# Reading a nanobody interface with the toxin RelE

RelE is the toxin of a bacterial toxin–antitoxin pair, or addiction module. The site considered here spans two helical stretches, one rich in lysine and the other in hydrophobic residues, along with the N-terminal loop and a nearby strand.

Target sequence: MEINKTSKFTKSAKRLAKRYKKFTNDLITLNNELQNGVKTSIDLGDNFYKIRLKNSSNLSGKSGGFRVVYFLKTNENEIYLLDIYSKNDVSNISKDKLIQLAKASHLIQ

Starting nanobody (VHH) sequence: EVQLVESGGGVVQPGRSLRLSCAASGFTISGDDMHWVRQAPGKGLEWIGNIGLGLFLEYNPSLKSLVTISRDDSTNTLYLQMNSLRAEDTAIYYCARDSLDSEDIVFDYWGKGTLVTVSS

Co-folded model of the target and the binder:
């Protein structure tokens, strides 16, 4: 499985890393899960997917964890990480936003 | 004070392997995106690849089969492993920290570089 990151994912990850002390370890967990085959992703349609990622900096779980949205390129062996956010900051991500992110990375039209 | 110091360069024969090191001080490399770039004599900068947050790797497609980037957080050191070296790999090799809010790769700190000469 080839994992590619986008500029938006990188920028969002850096903001979260400044805010949450254990975020880098949560990202290492994500990387391991993606390398070993993702089994818990939510299909959002049109090759968009969402993964829930535990927020190790937040022990209560009340704010929820992180969400990672990605695009699976049609050859099935390439994942493009589009964005990451805390459920605390973003309640849901629209299909229009997912399309916008994928277009910005030249993955669709 | 942020410093990046590359080492491990020198003269090597074609076909050999070489590992370069980049010792970082003044910041923790695990919190940043770190890059390797090179500049051959008379040429522009060529991006080799990066290792970012969460150990996510990205490589220049033309170099992907020849190089491996890794990081040791306990020594705050970035590595570049190069295999099957050719004369065209002769260059000054730099490690760099990504300045971050740009669509392009834009670095806020650079090392002084380490020279690799591939010569028979």
């Amino acid at each position: 499985m080839e994992i590619n990151k986008t500029s938006k994912f990188t920028k969002s990850a850096k903001r979260l890393a400044k805010r949450y002390k254990k975020f880098t370890n949560d990202l290492i967990t994500l990387n391991n899960e993606l390398q070993n085959g993702v089994k818990t992703s939510i299909d959002l349609g049109d090759n968009f997917y969402k993964i829930r990622l535990k927020n190790s900096s937040n022990l209560s779980g009340k704010s929820g964890g992180f969400r990672v949205v990605y695009f699976l390129k049609t050859n099935e062996n390439e994942i493009y990480l589009l964005d990451i956010y805390s459920k605390n900051d973003v309640s849901n991500i629209s299909k229009d936003k997912l399309i916008q992110l994928a277009k910005a990375s030249h993955l669709i039209q | 004070e942020v410093q990046l110091v590359e080492s491990g360069g020198g003269v090597v024969q074609p076909g050999r392997s070489l590992r370069l090191s980049c010792a970082a001080s003044g910041f923790t490399i695990s919190g940043d995106d770190m890059h390797w770039v090179r500049q051959a004599p008379g040429k522009g900068l060529e991006w080799i690849g990066n290792i970012g947050l969460g150990l996510f790797l990205e490589y220049n497609p033309s170099l992907k089969s020849l190089v491996t980037i890794s990081r040791d957080d306990s020594t705050n050191t970035l590595y570049l492993q190069m295999n099957s070296l050719r004369a065209e790999d002769t260059a000054i090799y730099y490690c760099a920290r990504d300045s971050l809010d740009s669509e392009d790769i834009v670095f806020d700190y650079w090392g002084k570089g380490t020279l690799v000469t591939v010569s028979s």

Numbering is sequential along each chain and follows no antibody scheme. At the start, the binder's CDR2 sets L53, L55 and F56 against the target, while D33 in CDR1 forms salt bridges with target K5 and K14. Binder L100 in CDR3 leans on target K14, and framework K64 pairs with target E2.

All structures and binding changes here are computed predictions, not laboratory measurements. Each design in this ranked series makes one replacement in the binder and is compared with the parent sequence, the best variant up to that point.

## The CDR2 turn and the hydrophobic patch

F56S is strongly disfavored by the calculation. In the parent sequence, this CDR2 phenylalanine nestles among target I3, L27, L30, N31, L34 and L81, whereas the serine design has no reliably predicted binding mode. A small hydroxyl side chain probably cannot stand in for a ring that covers so much nonpolar surface.

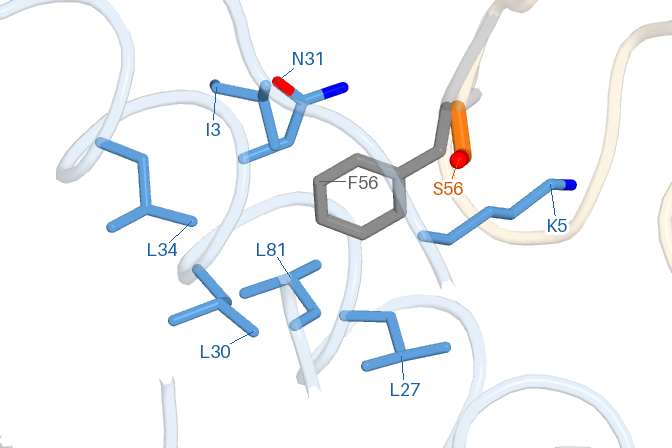
F56S laid onto the parent's pose near target I3, L27, L30, L34 and L81, with the old side chain gray, the new one orange and target residues blue. Only one of the repeated predictions is pictured each time, with dashes for its possible hydrogen bonds; the text goes by what most predictions agree on, which may be fewer bonds.

With G52N, also in CDR2, predicted affinity is much lower. The glycine only grazes target K5, and the asparagine design cannot be placed with confidence, so contacts do not explain the loss. The loop may need the tight spacing or backbone angles that glycine allows.

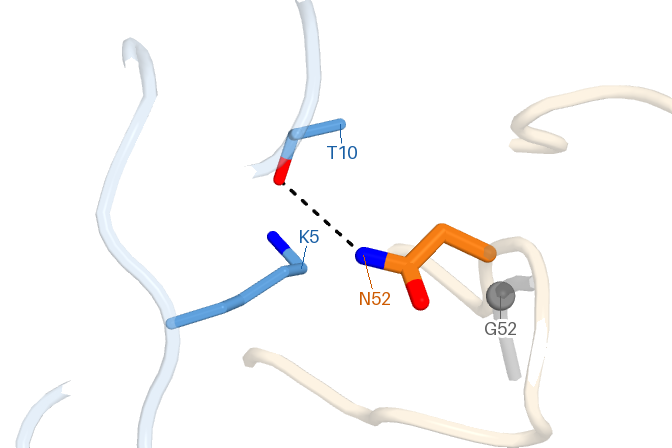
G52N beside target K5 and T10.

The calculation strongly disfavors G54F, further along the same loop. Binder G54 hydrogen bonds through its backbone to target N31, and with phenylalanine no dependable complex emerges. A backbone this close to the helix likely leaves no room for a ring.

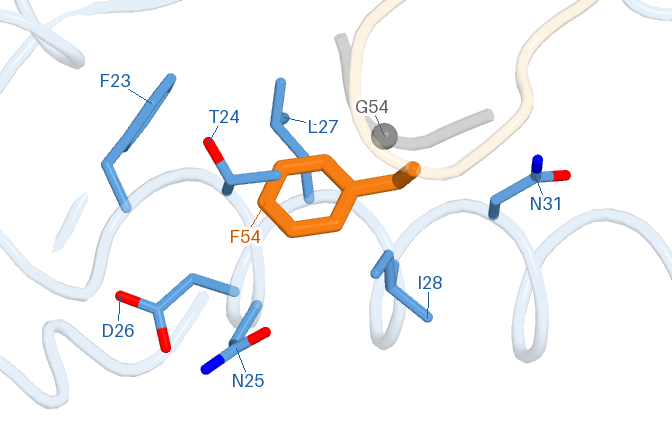
G54F laid onto the parent's pose, with target F23, T24, L27, I28 and N31.

F56T gives much lower predicted affinity. Threonine offers a methyl group that serine lacks, yet the binder's placement is again uncertain. Both results suggest that the patch around target L27, L30 and L81 needs more hydrophobic bulk than a short polar residue supplies.

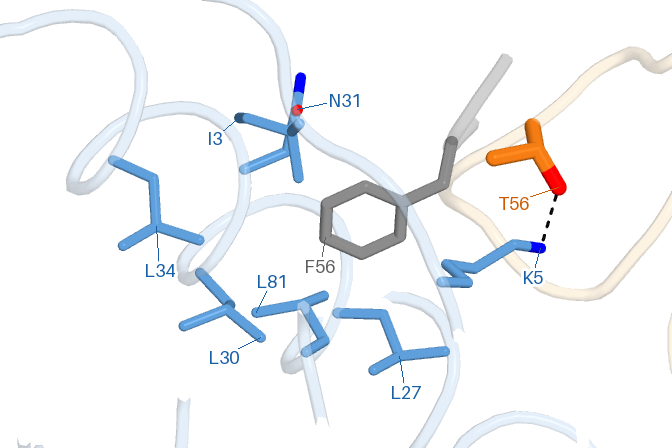
F56T among target I3, L27, L30, N31, L34 and L81.

G54H is heavily disfavored by the calculation. The parent's close approach to target N31 gives way to an unreliable model. Histidine is more polar than phenylalanine but shares its outcome, which points to size or backbone geometry as the likely obstacle. The starting nanobody remains the parent sequence.

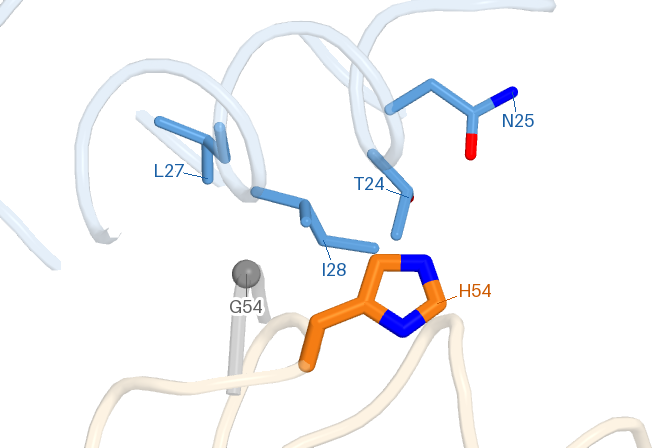
G54H laid onto the parent's pose, with target T24, N25, L27 and I28.

## CDR1 and CDR2 along the helices

For S30R, in CDR1, predicted affinity is higher. Serine merely brushes target T24, while arginine lies against it and hydrogen bonds to target N25. Binder F56 also gains packing with target K5. The longer side chain appears to bridge a gap that serine cannot, and S30R is carried forward.

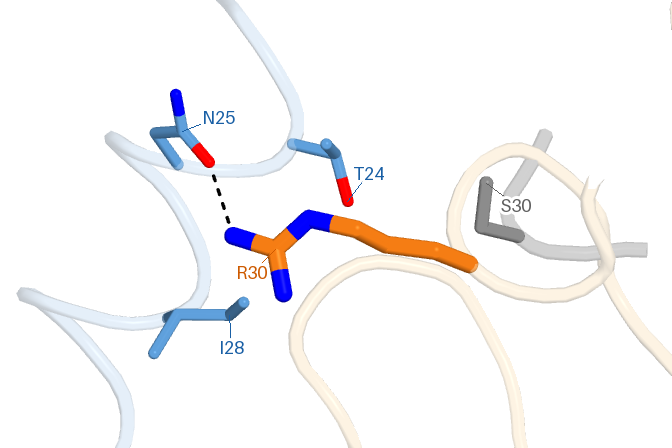
S30R with target T24, N25 and I28.

D33F, another CDR1 replacement, is favored by the calculation. In the current parent sequence, the aspartate has lost its starting salt bridges and only skims target T10 and K14. Phenylalanine packs against both, plausibly using threonine's methyl group and lysine's hydrocarbon stem.

CDR2 shifts as well. Binder L53 gains target A17 and L27, and the binder's L55 backbone bonds to target K5. Meanwhile binder G54 loses its bond to target N31, and F56 draws away from target I3 and L27. D33F joins the parent sequence.

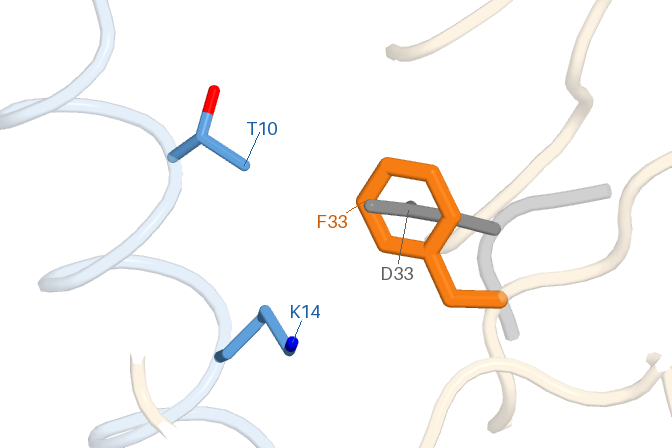
D33F with target T10 and K14.

Predicted affinity falls sharply with L53N. The CDR2 leucine rests on target A13, A17 and L27, while the asparagine design yields no trustworthy arrangement. The side chains are similar in size, so the likely problem is burying an amide against groups that cannot hydrogen bond with it.

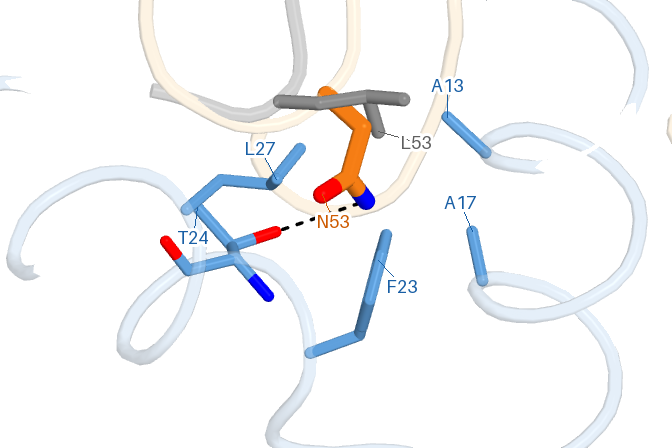
L53N near target A13, A17, F23 and L27.

G31R in CDR1 leaves predicted affinity about the same. Glycine sits at the fringe of target T24, and arginine makes only glancing contact with target K21 and T24. Binder R30 loses its hold on target T24, and binder L53 its packing on target L27. The position seems to tolerate bulk without using it, and the glycine stays.

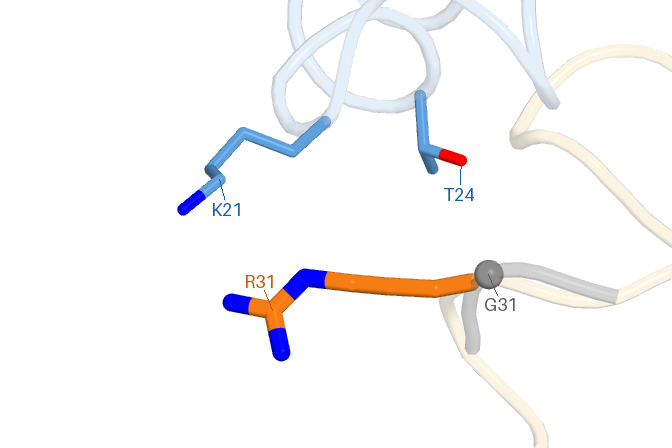
G31R beside target K21 and T24.

G54D is strongly disfavored by the calculation. The glycine now lies lightly along target T24, L27, I28 and N31, and the aspartate design has no well-defined placement. Aromatic, polar and acidic replacements all fare poorly, suggesting that what matters here is having no side chain.

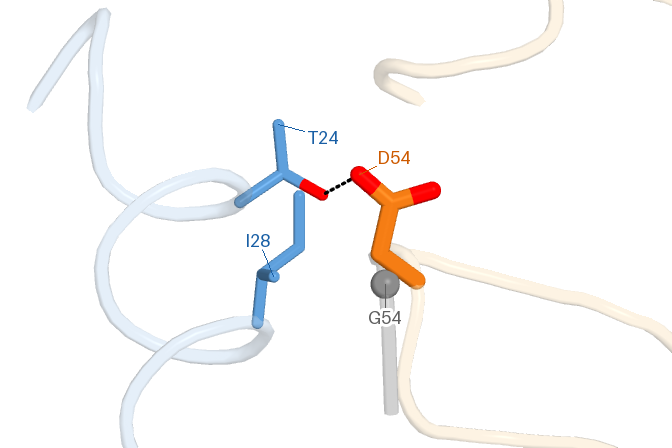
G54D with target T24 and I28.

## The CDR3 base and the CDR1 edge

The calculation is indifferent to F107L in CDR3. Neither phenylalanine nor leucine keeps a consistent contact with the target, which probably explains why this hydrophobic exchange matters little. The parent sequence retains F107.

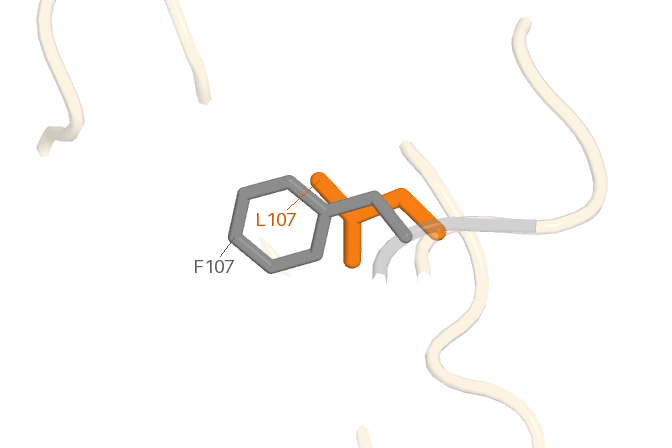
F107L, with no target residue close enough to be drawn.

With R30H, predicted affinity is essentially unchanged. Histidine keeps arginine's packing on target T24 and hydrogen bond to target N25, although a backbone bond to T24 disappears. Reach and hydrogen bonding therefore seem more important than a full positive charge. R30 is kept.

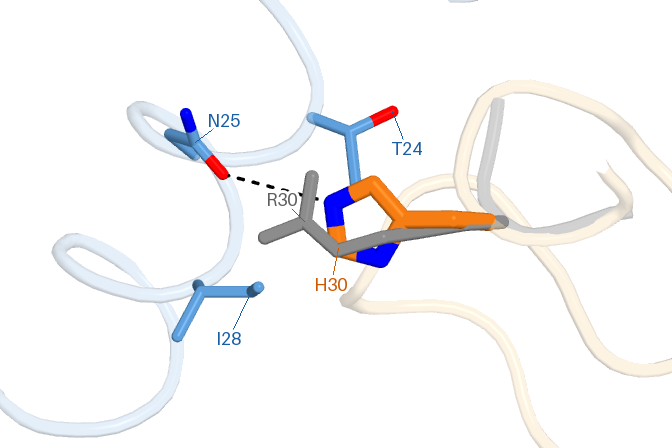
R30H with target T24, N25 and I28.

## Around the target's K5 and K14

L55G in CDR2 is strongly favored by the calculation. Leucine packs against target K5, F9, L27 and N31 and makes a backbone hydrogen bond to K5, whereas glycine scarcely meets N31. Elsewhere, binder R30 gains target I28, binder F33 packs against target K5, and binder N50 hydrogen bonds to that lysine. The backbone bond from binder R30 to target T24 is lost, as is the packing of binder L53 on target A13 and A17.

The contacts at position 55 alone do not explain this outcome. Removing the leucine may relieve crowding or backbone strain and let its neighbors settle. L55G enters the parent sequence.

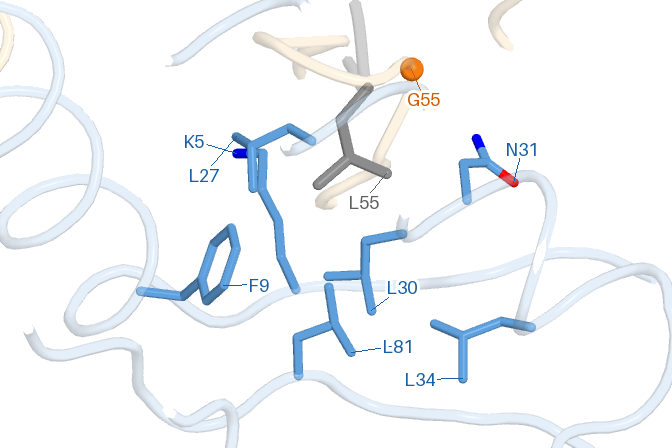
L55G near target K5, F9, L27 and N31.

Predicted affinity is much lower for E58S. The CDR2 glutamate forms a salt bridge with target K5. Serine instead hydrogen bonds to that lysine's side chain and backbone, and binder F56 adds a backbone bond to it. These neutral interactions apparently cannot replace the charge pair.

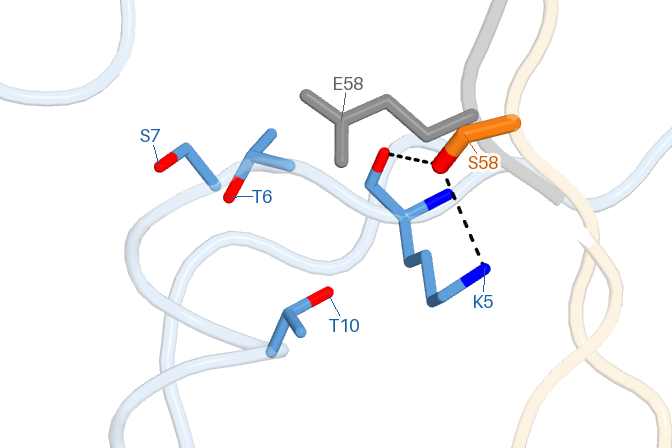
E58S with target K5, T6, S7 and T10.

S99G in CDR3 makes no appreciable difference to predicted affinity. Serine and glycine both hydrogen bond to target K14 through the binder's backbone, so the hydroxyl looks dispensable. The replacement is not carried forward.

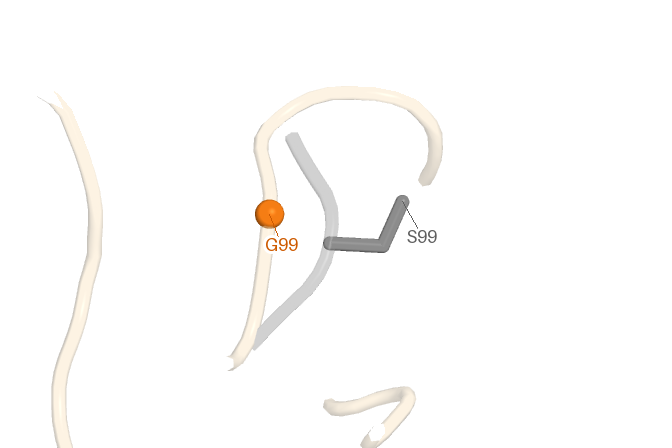
S99G, shown without target residues.

The calculation disfavors N50G in CDR2. Asparagine hydrogen bonds to target K5, while glycine makes no lasting target contact. Binder E58 gains packing on the lysine, but this seemingly does not make up for the missing amide.

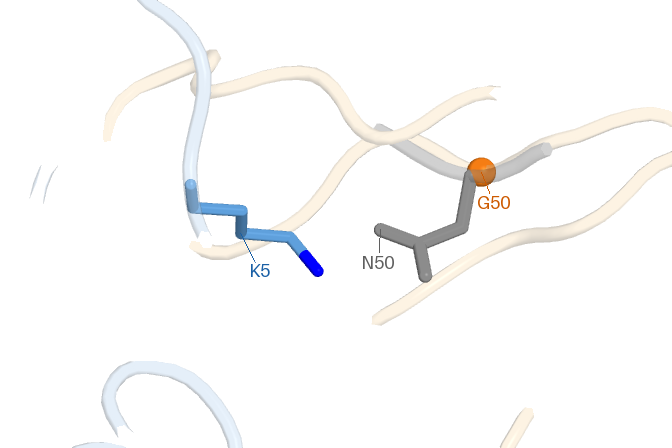
N50G beside target K5.

F33D, which restores the starting CDR1 residue, gives much lower predicted affinity. The ring's packing on target K5, T10 and K14 is exchanged for a salt bridge to K5. Binder E58 loses its own bridge to that lysine and packs against it instead. The backbone pairing of binder L57 with target I3 also goes, as does the contact of binder L53 with target F23.

Binder F56 gains target L34 and binder K64 bonds to target Y80, without offsetting the loss. Aspartate may be competing for a lysine that already has a partner, while leaving nonpolar surface uncovered.

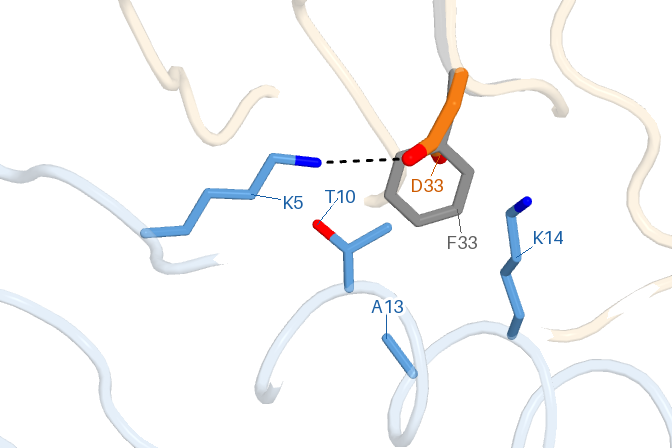
F33D with target K5, T10, A13 and K14.

F33N is disfavored by the calculation, though less severely than F33D. Asparagine only brushes target K5, T10 and K14, where the ring packs. Binder L53, F56 and E58 gain packing on target A13, L34 and K5, respectively, but the binder again loses its L57 pairing with target I3 and its E58 salt bridge. Since a neutral residue also has this effect, loss of the ring probably matters in itself, and aspartate's charge may add to the cost.

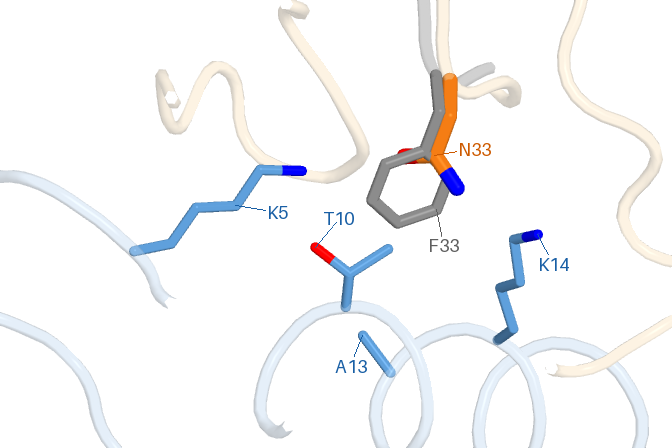
F33N with target K5, T10, A13 and K14.

## The whole interface

The best design of the series carries S30R, D33F and L55G, and its predicted affinity is much higher than that of the starting nanobody.

Final sequence: EVQLVESGGGVVQPGRSLRLSCAASGFTIRGDFMHWVRQAPGKGLEWIGNIGLGGFLEYNPSLKSLVTISRDDSTNTLYLQMNSLRAEDTAIYYCARDSLDSEDIVFDYWGKGTLVTVSS

Its interface is modelled with confidence. In CDR2, L53 rests on target F23, the G54 backbone bonds to target N31, and F56 sits among target I3, K5, F9, L27, L30, N31 and L81. Binder L57 pairs backbone to backbone with target I3 and K5. Nearby, binder Y59 hydrogen bonds to target E2, and framework K64 forms salt bridges with target E2 and E78. CDR3 follows the basic helix, where its D98, E103 and D104 pair with target K14, R15 and K11, respectively.

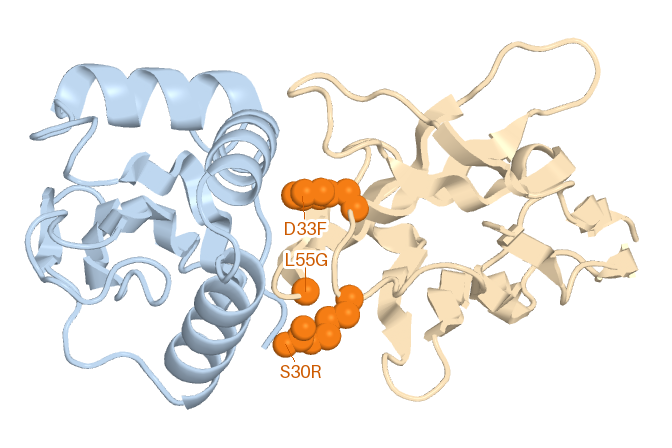
The whole final complex, with the target pale blue, the binder pale orange and side chains that differ from the start as orange spheres.

Against RelE, the predictions favor a CDR2 that combines hydrophobic anchors, F56 and L53, with glycines at 52, 54 and 55. Target K5 is best served by an acid at binder position 58, a hydrogen-bonding amide at 50 and an aromatic ring at 33 that also covers target T10 and K14. Binder position 30 suits a polar side chain long enough to reach target N25, such as arginine or histidine. The acidic CDR3 complements the basic helix in the model, although no design tests those charges, and binder positions 31, 99 and 107 tolerate the replacements tried.

The predictions argue against adding side chains at binder positions 52 and 54, keeping leucine's bulk at 55, placing small polar residues at 33, 53 or 56, and stripping target K5 of its partners at binder positions 50 and 58.